A binder for this site on the Suppressor of fused-like domain-containing protein from Bacillaceae has to cover nonpolar strand side chains and a neighboring helical tyrosine, while accommodating the charged residues and backbone groups around them.

Target sequence: MKLNDLLKENKIVAFGFPAVRELVRYDNKESDNIIIISTLAPSLLVGYGVNEYYGLELPRDKTFNTGLDIIKADINVFKYRLTALEIYPWEMKNDFVIASRHIGTVEILKSEFSFLQNVPVFERVEAEDIKGKHVYGTLPHRLIIECDLYTAVTIKGFDNAKDGDLMGKELKERIQISENPIMLEMIE

Starting minibinder, 64 residues: SEKRKFFEKNPKVLAMVKKFIALKRAGYDPAKYMDGYDGDVPSSKIEVDEPTDEEYDDFYDEFF

All structures and effects on binding here are computational predictions, presumably sensible but not measured. Each candidate is made from, and compared with, the best design so far, called the parent sequence.

The first candidate changes Met16 to Phe in the binder's second helix, where the methionine rests against target Val13, Phe15, Ile36 and Val50. It ranks lower than the parent sequence. The model cannot place it with confidence, but a rigid ring may fit these residues less well than a flexible chain.

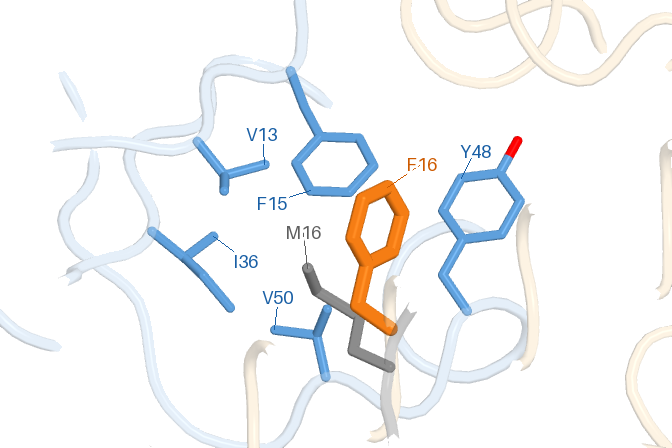
Met16 to Phe beside target Val13, Phe15, Ile36, Tyr48 and Val50, with the old side chain gray, the new one orange and target residues blue. Here and below, any dashes link polar atoms that lie close in one sampled model; only those that persist from model to model count as bonds in the text.

The next candidate combines Lys19 to Leu in the second helix with Gly39 to Gln and Asp40 to Ala in a loop. Lys19 lies against target Tyr48, Gly39 grazes target Thr154, and Asp40 brushes target Leu44 and Gln176. The combination scores below the parent sequence. No reliable complex emerges, and the cost cannot be assigned to any one edit.

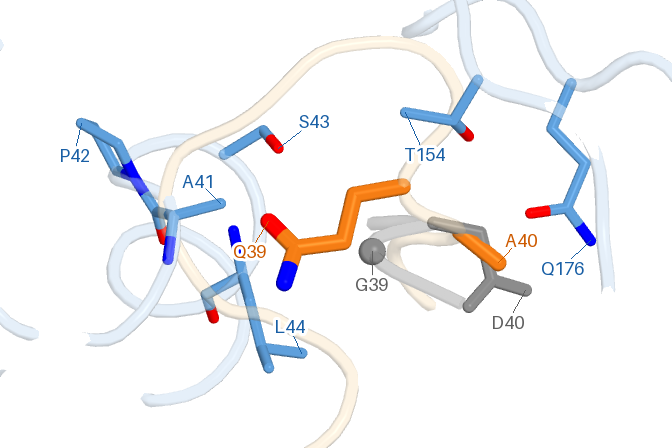
Asp40 to Ala and Gly39 to Gln, laid onto the earlier pose near target Leu44, Thr154 and Gln176.

Phe64 to Ile alters the binder's last residue, whose ring contacts target Lys11, Val13 and Ile34. This candidate ranks about level with the parent sequence and is not kept. The binder shifts, with Ile64 touching target Val13 and hydrogen bonding through its backbone to target Lys29. New contacts elsewhere, including binder Met16 with target Tyr48, may offset the smaller side chain.

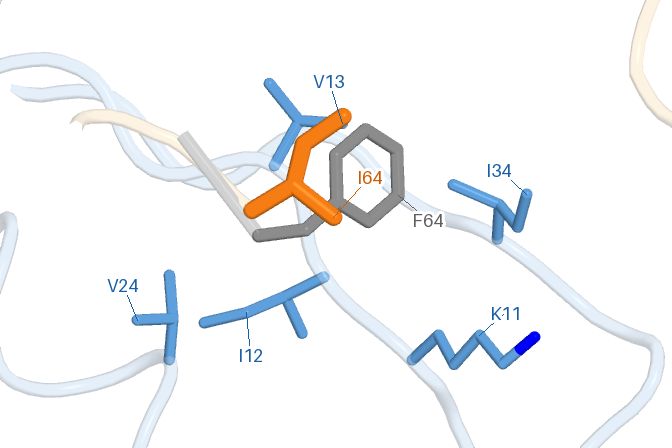
Phe64 to Ile among target Lys11, Val13, Val24 and Ile34.

Pro30 to Tyr in the third helix and Gly39 to Tyr in the loop replace residues that only skim target Tyr48 and Thr154, respectively. The ranking is essentially unchanged, and the parent sequence stays. Neither tyrosine finds a lasting contact, so the added rings probably contribute little.

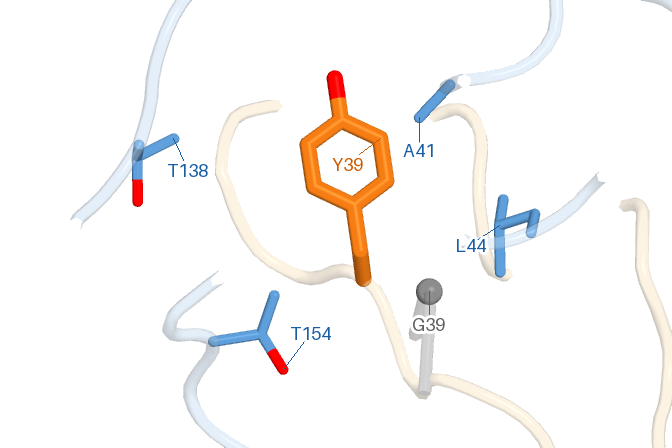
Gly39 to Tyr near target Ala41, Leu44, Thr138 and Thr154.

Phe64 to Tyr adds a hydroxyl to the terminal ring that covers target Lys11, Val13 and Ile34. By the model, this candidate is far less likely to bind. Its placement is uncertain. Since isoleucine is tolerated, the trouble plausibly lies in the hydroxyl's added length or the cost of removing it from water.

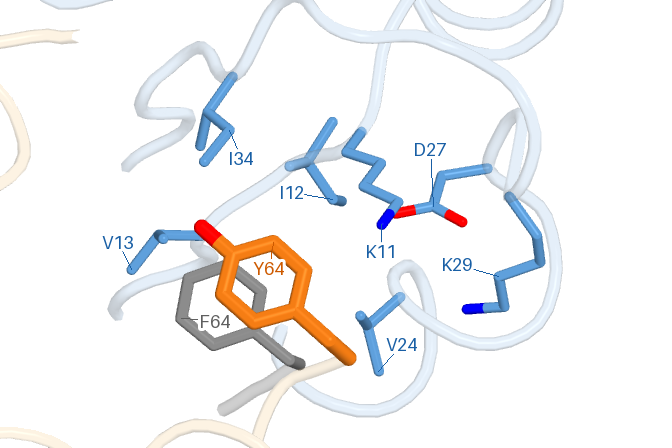
Phe64 to Tyr near target Lys11, Val13, Lys29 and Ile34.

In the third helix, Tyr33 to Glu replaces a ring that leans on target Leu44. The candidate ranks higher and becomes the parent sequence. Glu33 only grazes target Leu44 and Tyr48, while binder Met34 gains contact with Tyr48. The benefit may come from how the neighboring residues settle, since the glutamate itself does little at the interface.

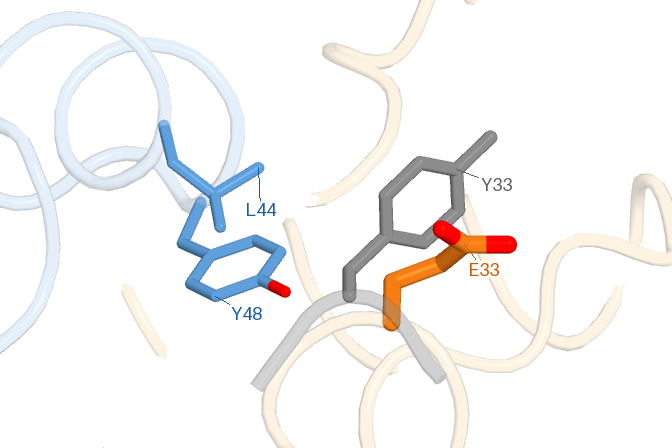
Tyr33 to Glu beside target Leu44 and Tyr48.

Phe20 to Tyr modifies a second-helix ring lying against target Phe15 and Tyr48. It scores far below the parent sequence. The model gives no dependable pose, but a likely explanation is that the hydroxyl finds neither room nor a hydrogen-bond partner beside these aromatic residues.

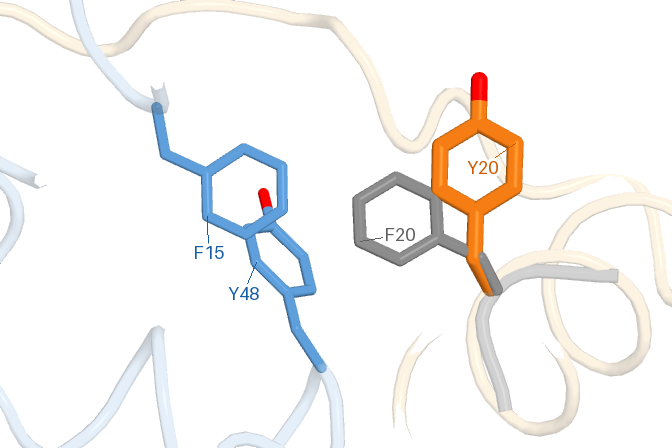
Phe20 to Tyr, laid onto the earlier pose beside target Phe15 and Tyr48.

Ser43 to Ile changes a binder loop residue that has no persistent contact with the target. This candidate ranks lower. Ile43 reaches target Gly47, but binder Met34 loses its backbone hydrogen bond with target Phe17 and its contact with Arg21, and binder Asp40 loses a salt bridge to target Lys156. Those losses may outweigh the new packing in this sequence.

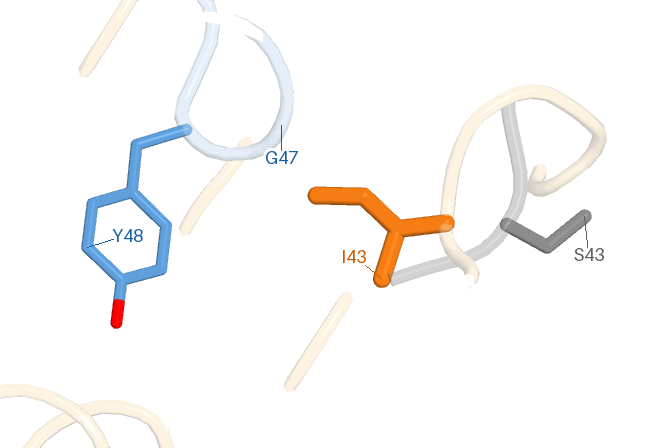
Ser43 to Ile near target Gly47 and Tyr48.

Another candidate joins Lys12 to Glu in the second helix, Asp35 to Gly in the third and Asp38 to Pro in the loop. Lys12 and Asp35 form salt bridges with target Glu52 and Arg21, respectively, and Asp38 touches target Thr154. The model finds it less likely to bind. Pro38 meets target Leu44, but Glu12 merely brushes target Asn51 and Gly35 has no stable partner. Losing both salt bridges is a plausible cause, though the edits are not separated.

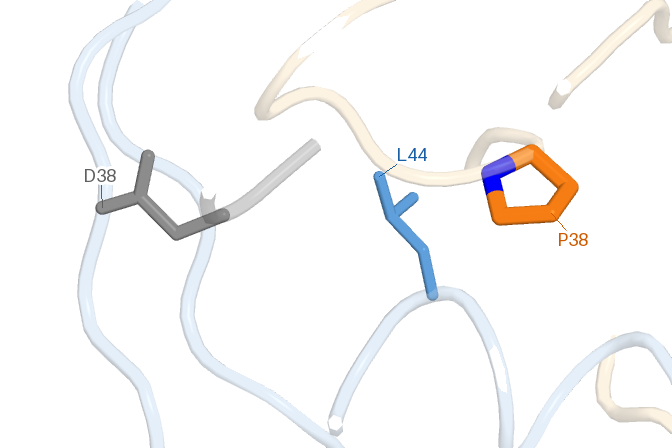
Asp38 to Pro beside target Leu44, with the old binder laid onto the new pose.

Lys12 to Arg and Leu23 to Phe enlarge two second-helix residues, one paired with target Glu52 and the other resting on target Tyr48. Together they score below the parent sequence. Arg12 keeps the salt bridge, and Phe23 covers target Gly47 and Tyr48. However, binder Met16 leaves target Val13, and Met34 loses its links to target Phe17 and Tyr48, suggesting that the extra bulk disturbs the fit nearby.

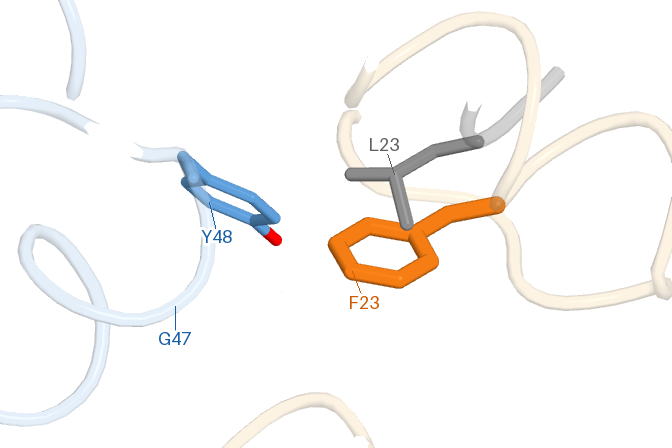
Leu23 to Phe beside target Gly47 and Tyr48.

Lys12 to Ser is next combined with Glu33 to Tyr, a reversion, and Ser43 to Ile. In the parent sequence, Lys12 pairs with target Glu52, Glu33 lightly touches target Leu44 and Tyr48, and Ser43 has no regular partner. This candidate ranks higher, and all three edits are carried forward. In a shifted pose, Ser12 hydrogen bonds to target Asn51 and to the backbone of Asn51 and Glu52. The Tyr33 backbone bonds to target Tyr48, and Ile43 lies on target Gly47 and Tyr48. Tyr33 and Ile43 each fare worse in the earlier single comparisons, so either the serine or the combination in its new pose is probably responsible.

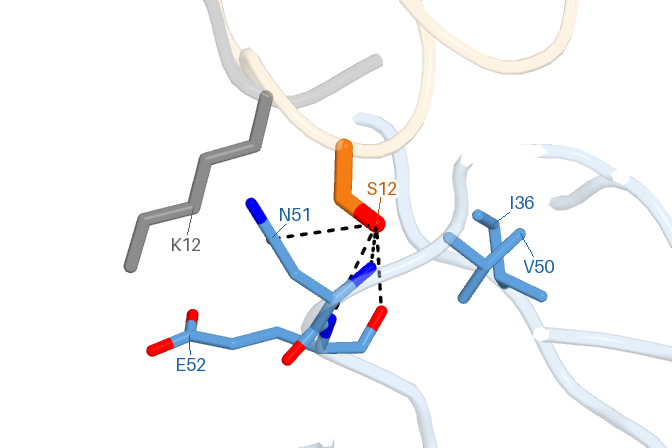
Lys12 to Ser near target Ile36, Val50, Asn51 and Glu52.

Asp35 to Lys reverses the charge paired with target Arg21, while Gly36 to Leu enlarges a loop residue that skims target Leu40, Leu44 and Tyr48. The pair ranks below the parent sequence. Both new residues make only glancing contacts, and the salt bridge is gone. A positive charge near arginine is probably unfavorable, although the lost flexibility of glycine could also matter.

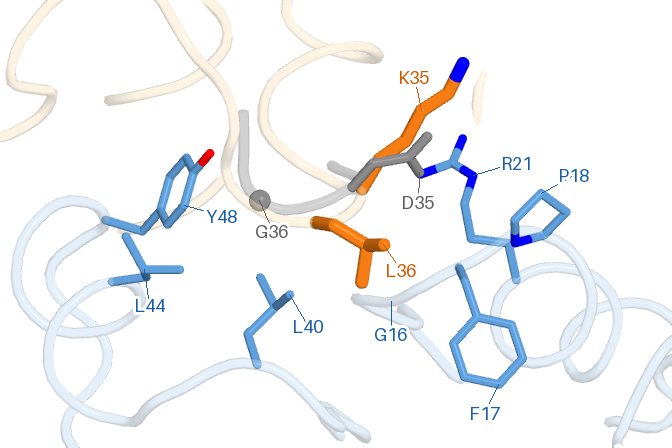
Asp35 to Lys and Gly36 to Leu near target Gly16, Arg21, Leu40, Leu44 and Tyr48.

Met34 to Glu changes a third-helix residue that contacts target Phe15 and Arg21 and shares a backbone hydrogen bond with Gly16. The candidate is less likely to bind, by the model. Glu34 keeps the backbone bond and forms a salt bridge with Arg21, but no longer covers Phe15. The charge pair apparently does not repay the lost nonpolar packing.

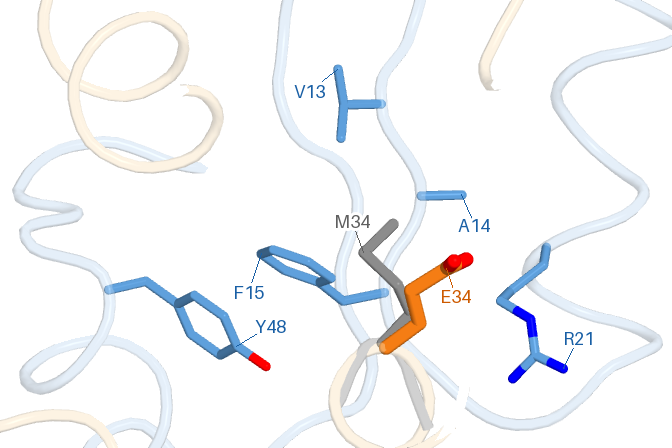
Met34 to Glu near target Val13, Phe15, Arg21 and Tyr48.

Lys19 to Phe comes with two fourth-helix edits, Tyr60 to Gly and Phe63 to Leu. Lys19 rests on target Tyr48, Tyr60 hydrogen bonds to target Lys11, and Phe63 grazes target Val24. The result is roughly a tie, and the parent sequence is retained. Phe19 still contacts Tyr48 and Leu63 reaches target Val13, while Gly60 loses the bond to Lys11, so gains and losses may cancel.

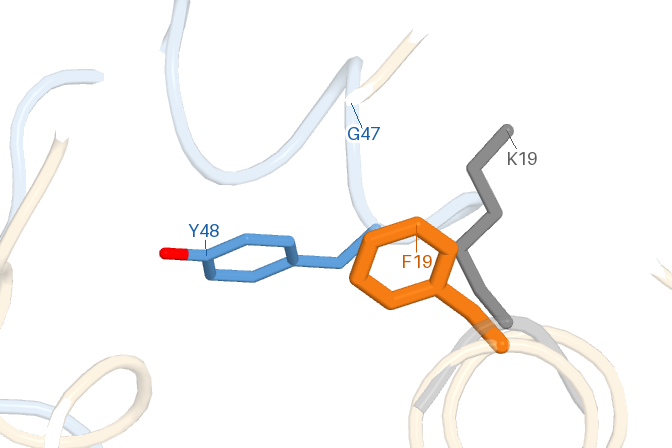
Lys19 to Phe beside target Gly47 and Tyr48.

Phe7 to Leu and Phe20 to Leu replace a first-helix ring that brushes target Ile34 and the ring against target Phe15 and Tyr48. This candidate scores above the parent sequence and replaces it. Both leucines keep those partners. Binder Ser12 and Ala15 gain contacts with target Val50 and Gly49, respectively, and Met16 gains a backbone hydrogen bond with Tyr48. Smaller side chains may let the second helix sit closer, but these contacts also appear in a lower-ranked candidate and cannot fully explain the result.

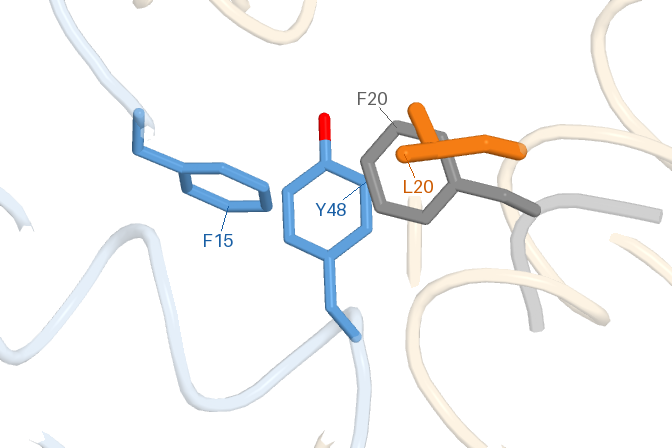
Phe20 to Leu beside target Phe15 and Tyr48.

That candidate is the best overall, ranking far higher than the start with a confidently predicted interface. Its net edits are Phe7 to Leu, Lys12 to Ser, Phe20 to Leu and Ser43 to Ile.

Final sequence: SEKRKFLEKNPSVLAMVKKLIALKRAGYDPAKYMDGYDGDVPISKIEVDEPTDEEYDDFYDEFF

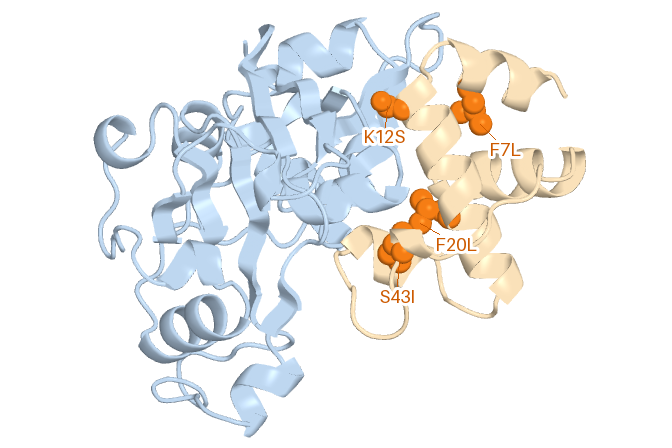
The final complex, with the target pale blue, the binder pale orange and side chains that differ from the start as orange spheres.

The predictions favor a nonpolar binder face over target Val13, Phe15, Ile34 and Tyr48. It is carried by flexible methionines at positions 16 and 34, leucine at 20 and phenylalanine or isoleucine at 64, supported by binder Phe6 and Val13. Around it, they favor an acidic residue at 35 facing target Arg21 and a small hydrogen-bonding residue at 12 beside the backbone of target Asn51 and Glu52. Those two preferences, like the leucines at 7 and 20, rest on combined edits, and isoleucine at 43 is favored only in combination. The predictions argue against tyrosine at 20 or 64, phenylalanine at 16, and trading the packing of Met34 for a salt bridge.